# Swapping side chains on a minibinder for an archease domain protein

The target is an archease domain-containing protein from Candidatus Acetothermia bacterium.

Target sequence: MEEIIIQRDEQNRILGLTGRGMEEGSLATTSTLHFLQATISSMTDYLHVTPDFSVGKELHLVVDRSDSHLNREIDAIMETLVIGLKMLAKEYPGDFVVHEATVSIRV

Starting binder sequence: SEEEKEELREEYEEAEEELVEAVEEAAKKNPDLKKKKELVYRYVRFFGPLVAFFLKIDDDIEVIKARISLIISFLKFAKEAFEEEIEEAEQ

This is the structural model for those sequences.
């Protein structure tokens, strides 16, 4: 079972995501990777920011919010990605889930 | 501006058409791609109305561009995947 965990801050902005249970040859995994490739391409080509992306035992994407002038555009891209991932979860029930988690900032 | 919105609509429509053409050609050559073809048509049926909705929202044009650029990039990567499948199937 593929699981995507959307990580949000206390203001509900997306910080990144973690992917688990990726399966080579799975349509759900292939589609997830296409969405993530599109997200990275949009951020680099359109916004000129580079998210931190790694694939190992787990998949990790970390959004680059260092330029606060781009937060609305970054939010637009990331929320559209979440919409697409939730569409995939609806198409692959039992094989793919999307969860959300709030990451607390320490005082 | 309405002109920028029309350009985005045309860019989306071109990307959609190119993806549909690629998936139809790939499915002709490799019947195993039938499930992937069905998935592409679900994407198009989902994203077409979504793009139309984003273009009607009263929002900053740069925010609208950001949303639609992701959808267009996704369609282009999906098209590339089908073109790779055609190459593997030996044209």

Every structure and every effect on binding described here is computed, not measured.

## 1. Leu39 and Ala66

The binder's Leu39 rests on target Tyr92, and its Ala66 on target Glu73 and Ile77. With phenylalanine in place of Leu39 and valine in place of Ala66, would you keep the variant or drop it?

Prediction: Drop it; binding suffers. The variant has no reliable placement on the target. Both swaps add bulk and may crowd the interface, but neither can be blamed individually.

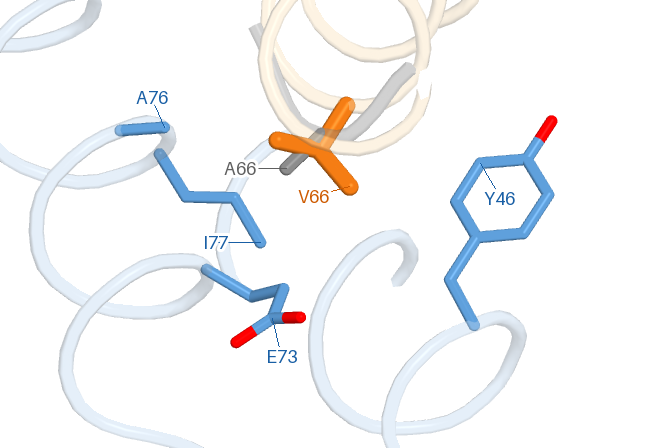
Valine in place of Ala66 near target Tyr46, Glu73, Ala76 and Ile77, with the old side chain gray, the new one orange and target residues blue. Throughout, dashed lines are the polar contacts of just the one model drawn; the text counts only contacts that most of the models share.

## 2. Phe54

The binder's Phe54, in its second helix, only grazes target Thr80. Does arginine in place of Phe54 make the binder stickier?

Prediction: No, much less sticky. The binding arrangement becomes uncertain. The ring may support the binder's own packing, a job that a flexible, charged side chain does poorly.

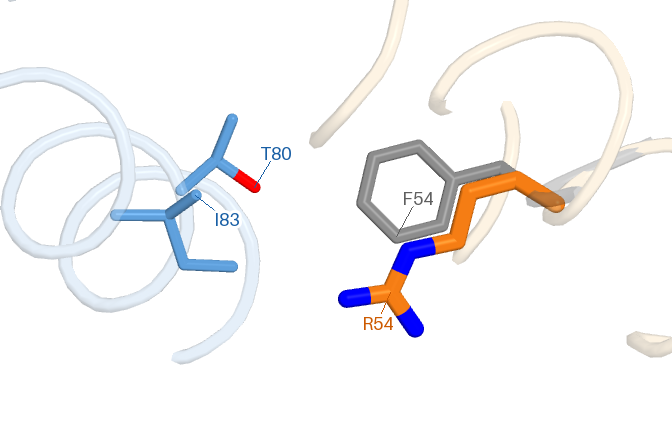
Arginine in place of Phe54, overlaid on the earlier pose, with target Thr80 and Ile83.

## 3. Arg42

The binder's Arg42 lies against target Glu91 and forms a salt bridge with it. Is tyrosine in place of Arg42 worth pursuing?

Prediction: Not for binding; it is about unchanged, so arginine stays. Tyrosine gives up the salt bridge but touches target Met87 as well as Glu91, which may offset the loss.

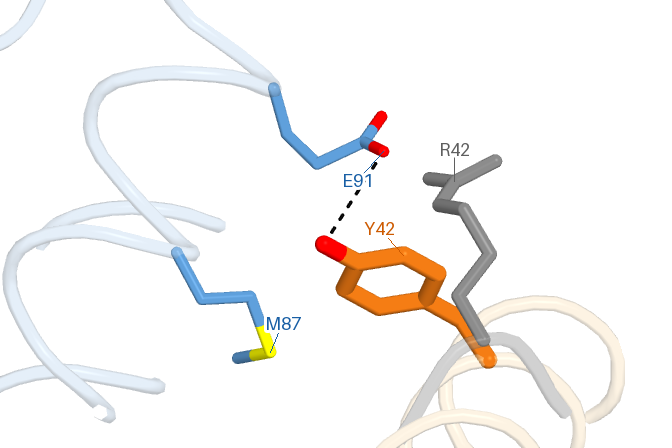
Tyrosine in place of Arg42, with target Met87 and Glu91.

## 4. Phe54

Return to the binder's Phe54 and its glancing contact with target Thr80. Does leucine in place of Phe54 affect binding?

Prediction: It seems to: binding weakens, and phenylalanine stays. Leucine makes no lasting target contact. It costs less than arginine did, suggesting that both hydrophobicity and the ring's size or shape matter here.

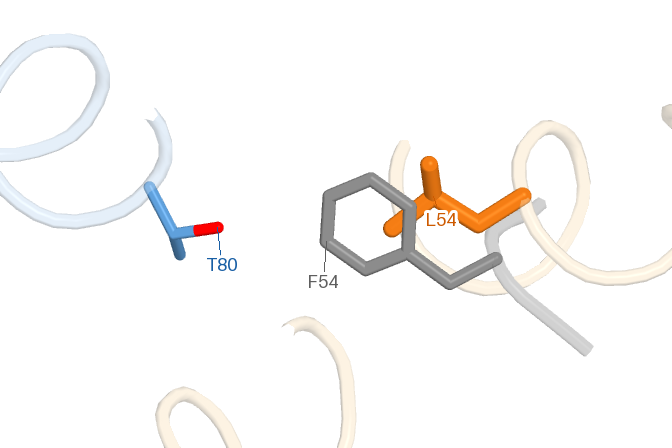
Leucine in place of Phe54, with target Thr80.

## 5. Asp60

In a binder loop, Asp60 nestles against target Arg72 and forms a salt bridge. Would you keep or drop glutamate in place of Asp60?

Prediction: Drop it; binding suffers badly. No dependable pose emerges, although the charge is the same. The extra carbon may misplace the acid group or disturb the loop leading into the third helix.

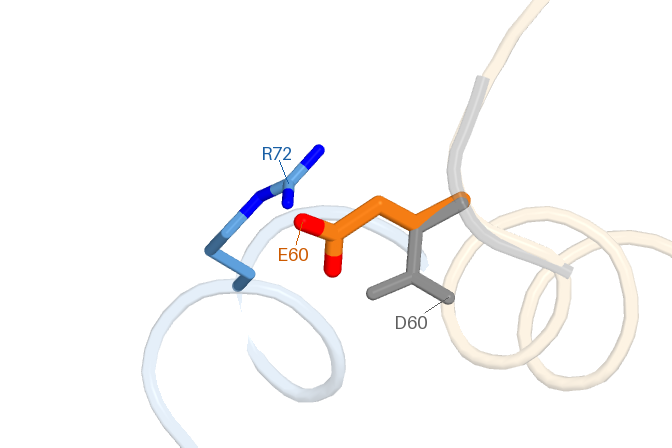
Glutamate in place of Asp60, overlaid on the earlier pose, with target Arg72.

## 6. Leu70

The binder's Leu70, in the third helix, sits among target Ala38, Thr39, Ile77, Thr80 and Leu81. Does phenylalanine in place of Leu70 make the binder stickier?

Prediction: Yes, stickier, and this becomes the running best. The ring keeps all five neighbors and reaches target Phe35, probably filling this largely hydrophobic pocket more completely. The gain comes even though binder Ser73 loses its hydrogen bond to target Ser42 and binder Asp60 ends up near the like-charged target Glu73.

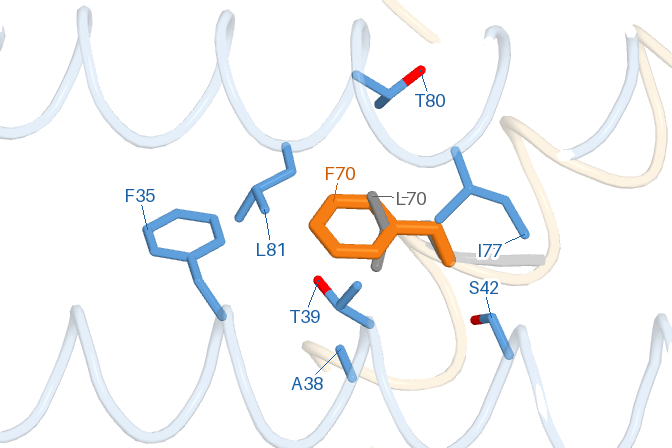
Phenylalanine in place of Leu70, with target Phe35, Ala38, Thr39, Ser42, Ile77, Thr80 and Leu81.

## 7. Lys36

The binder's Lys36, in the second helix, leans on target Leu27. Is alanine in place of Lys36 worth pursuing?

Prediction: Yes, it binds better, and alanine joins the running best. It hardly reaches Leu27, so added contact is not the explanation. Removing a charge beside a hydrophobic residue may help, as may alanine's preference for helices.

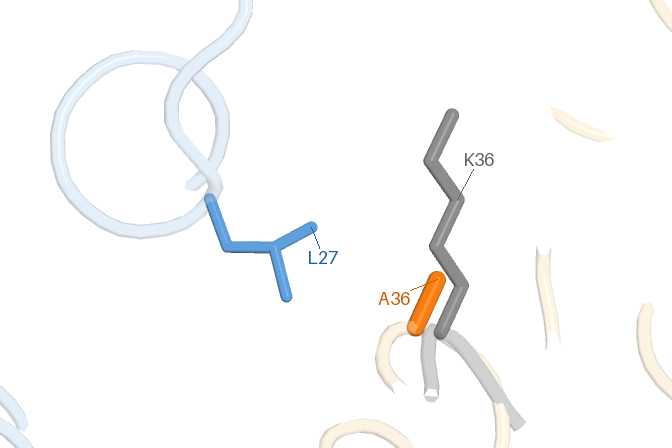
Alanine in place of Lys36, with target Leu27.

## 8. Val20 and Ala78

The binder's Val20, in the first helix, has no stable target contact, while its Ala78 brushes target His34. Do glutamate in place of Val20 and threonine in place of Ala78 together affect binding?

Prediction: They seem to: binding improves, and both are carried forward. Glu20 makes no stable contact either, Thr78 still only brushes His34, and binder Phe70 loses touch with target Ile77. These contacts do not explain the gain, and neither swap can claim it alone.

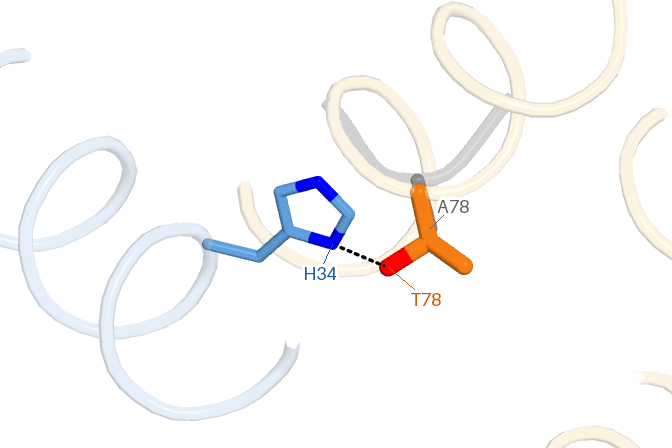
Threonine in place of Ala78, with target His34.

## 9. Tyr43 and Phe47

The binder's Tyr43 hydrogen-bonds to target Ser31 and rests on Met87, while its Phe47 meets target Phe35. With leucine in place of Tyr43 and methionine in place of Phe47, would you keep the variant or drop it?

Prediction: Drop it; binding suffers heavily. The model cannot settle on a placement. Two aromatic rings and a hydrogen-bonding hydroxyl disappear at once, and any of those losses could contribute.

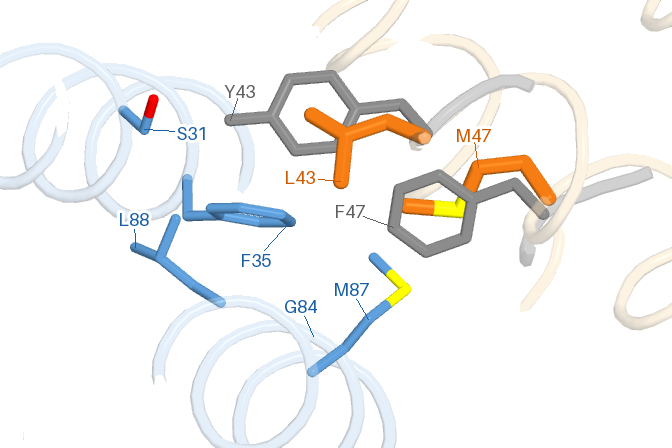
Leucine in place of Tyr43 and methionine in place of Phe47, with target Ser31, Phe35, Gly84, Met87 and Leu88.

## 10. Phe47

The binder's Phe47 sits against the ring of target Phe35. Does tyrosine in place of Phe47 make the binder stickier?

Prediction: No, less sticky, so phenylalanine stays. Tyrosine only skims target Phe35 and Gly84, although binder Phe70 regains target Ile77. The added hydroxyl probably fits poorly in this nonpolar spot and shifts the ring.

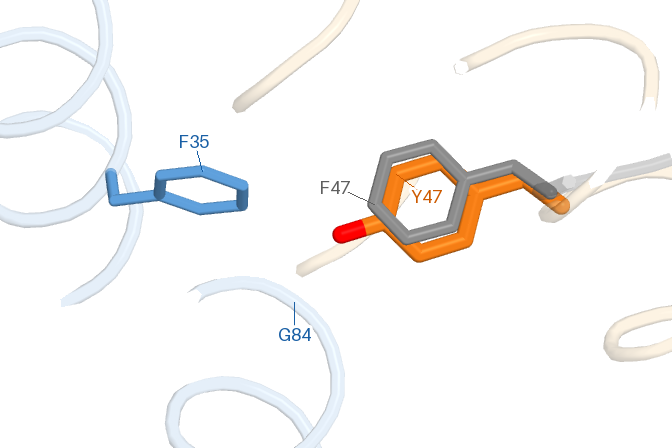
Tyrosine in place of Phe47, with target Phe35 and Gly84.

## 11. Arg42

The binder's Arg42 still touches target Glu91 and pairs with its charge. Is lysine in place of Arg42 worth pursuing?

Prediction: Not for binding; it hardly shifts, and the running best keeps arginine. Lysine preserves both the packing and the salt bridge. Since tyrosine also served, the position appears to accept several large side chains, charged or not.

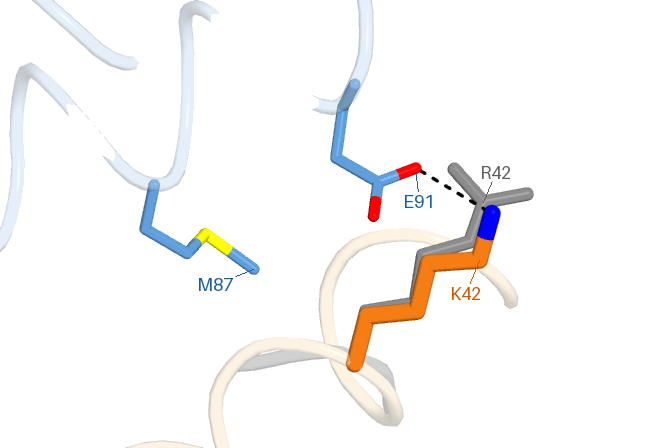
Lysine in place of Arg42, with target Met87 and Glu91.

## 12. Ser73

The binder's Ser73 sits against target Ala38. Does aspartate in place of Ser73 affect binding?

Prediction: It seems to: binding weakens sharply, and the swap is discarded. No trustworthy pose is found. Aspartate would probably bury a larger, charged group against a target helix that offers no positive partner at this spot.

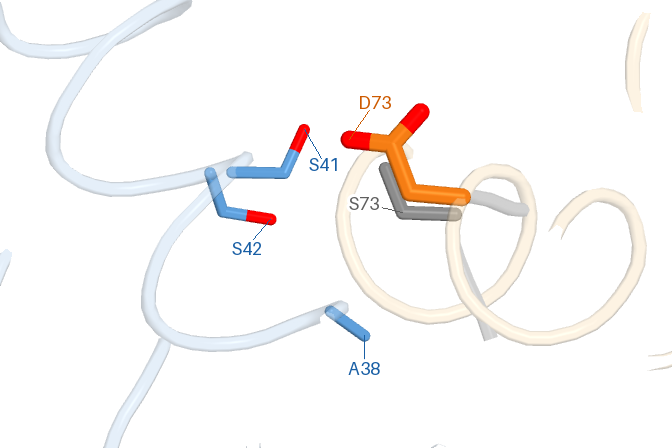
Aspartate in place of Ser73, overlaid on the earlier pose, with target Ala38, Ser41 and Ser42.

## 13. Arg67

The binder's Arg67 lies across target Ala76 and hydrogen-bonds to Thr80. Would you keep or drop glutamate in place of Arg67?

Prediction: Drop it; binding suffers greatly. The binder's position becomes uncertain. Glutamate is shorter, cannot donate arginine's hydrogen bond, and may be repelled by nearby target Glu79.

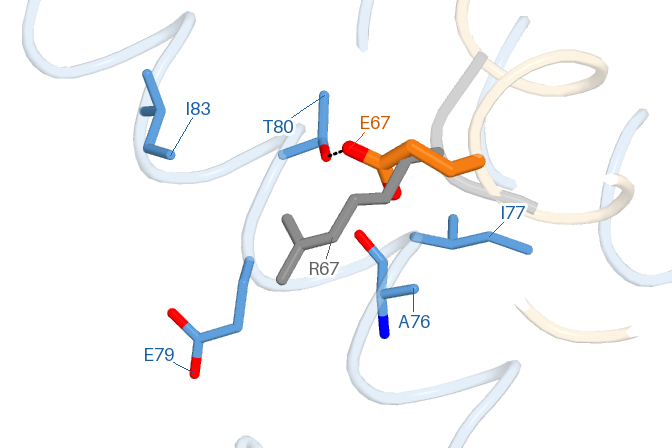
Glutamate in place of Arg67, with target Ala76, Ile77, Glu79, Thr80 and Ile83.

## 14. Glu62 and Ser69

The binder's Glu62 touches target Glu73 and makes two hydrogen bonds with target Tyr46, one involving backbone. Its Ser69 grazes target Ser42. Do aspartate in place of Glu62 and asparagine in place of Ser69 make the binder stickier?

Prediction: Yes, stickier, and both enter the running best. Asp62 keeps only the backbone hydrogen bond and still touches Glu73, now with their like charges close. Asn69 lightly contacts target Ser42 and Tyr46. Nothing here clearly accounts for the improvement, which belongs to the pair.

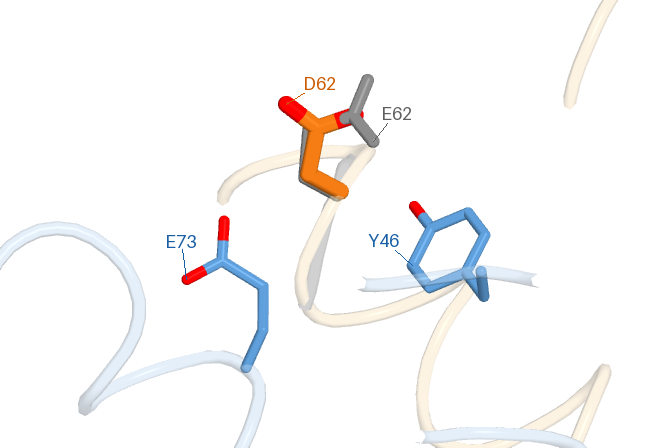
Aspartate in place of Glu62, with target Tyr46 and Glu73.

## 15. Asp62 and Ala66

The binder's Asp62 has its backbone hydrogen bond with target Tyr46 and sits beside Glu73. Its Ala66 tucks against target Tyr46, Glu73 and Ile77. Are lysine in place of Asp62 and phenylalanine in place of Ala66 worth pursuing?

Prediction: No, the variant binds far worse and is set aside. It has no convincing pose. Lysine might complement Glu73, but a ring may not fit in alanine's space. Crowding would also be consistent with step 1, though position 66 never changes alone.

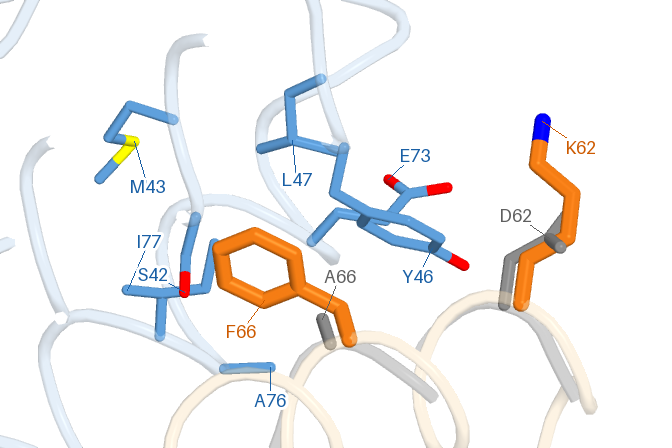
Lysine in place of Asp62 and phenylalanine in place of Ala66, overlaid on the earlier pose, with target Ser42, Met43, Tyr46, Leu47, Glu73, Ala76 and Ile77.

## 16. Arg67 and Phe77

The binder's Arg67 contacts target Ala76 and hydrogen-bonds to Thr80, while its Phe77 covers target His34, Gln37, Ala38 and Ser41. Do alanine in place of Arg67 and valine in place of Phe77 affect binding?

Prediction: They seem to: binding weakens greatly, and neither is kept. Ala67 scarcely reaches Ala76 or Thr80, and Val77 retains only His34 and Gln37. Binder Tyr43 picks up target Phe35 and binder Val63 picks up target Glu73, but these apparently cannot offset shrinking two large side chains.

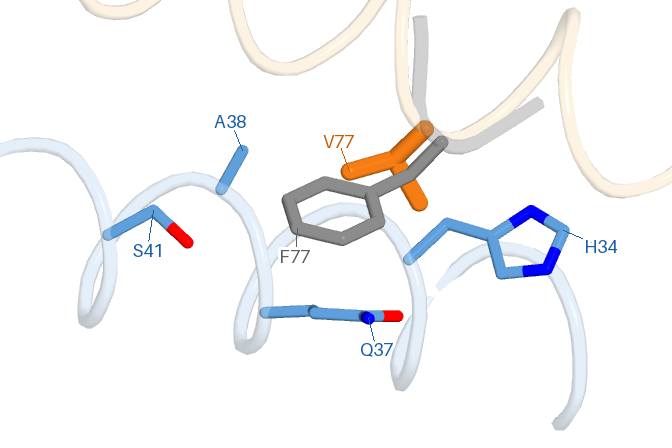
Valine in place of Phe77, with target His34, Gln37, Ala38 and Ser41.

## The best design

The overall best comes from step 14 and is predicted to bind far better than the start, with a confidently modelled interface. It carries Glu20, Ala36, Asp62, Asn69, Phe70 and Thr78. In its final model, Thr78 hydrogen-bonds to target His34.

Final binder sequence: SEEEKEELREEYEEAEEELEEAVEEAAKKNPDLKKAKELVYRYVRFFGPLVAFFLKIDDDIDVIKARINFIISFLKFTKEAFEEEIEEAEQ

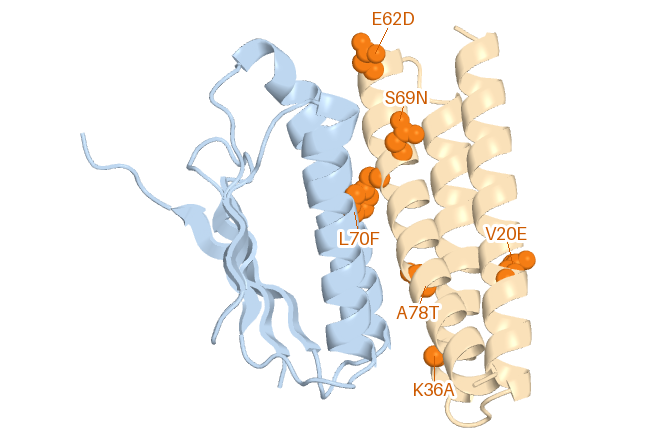
The whole final complex, with the target pale blue, the binder pale orange and side chains that differ from the start as orange spheres.

## What this target wants from a binder

The predictions favor an aromatic center presented by the binder's second and third helices. Phenylalanine suits position 70, in the pocket around target Phe35, Ala38, Thr39, Thr80 and Leu81, and does better than tyrosine at 47. Binder Tyr43 and Phe77 also cover target surface, though they were changed only in pairs, and the untested Phe46 and Phe74 extend this patch. Phe54 is worth retaining despite its minimal contact.

Around that center, the predictions favor binder Arg67 facing target Thr80, aspartate over glutamate at 60 near target Arg72, and alanine over lysine at 36. Position 42 accepts arginine, lysine or tyrosine. Glu20 with Thr78, and Asp62 with Asn69, are supported only as pairs.

The changes predicted to be worth avoiding are acidic side chains at binder positions 67 and 73, arginine or leucine at 54, shrinking 67 and 77 together and, more tentatively, extra bulk at 66.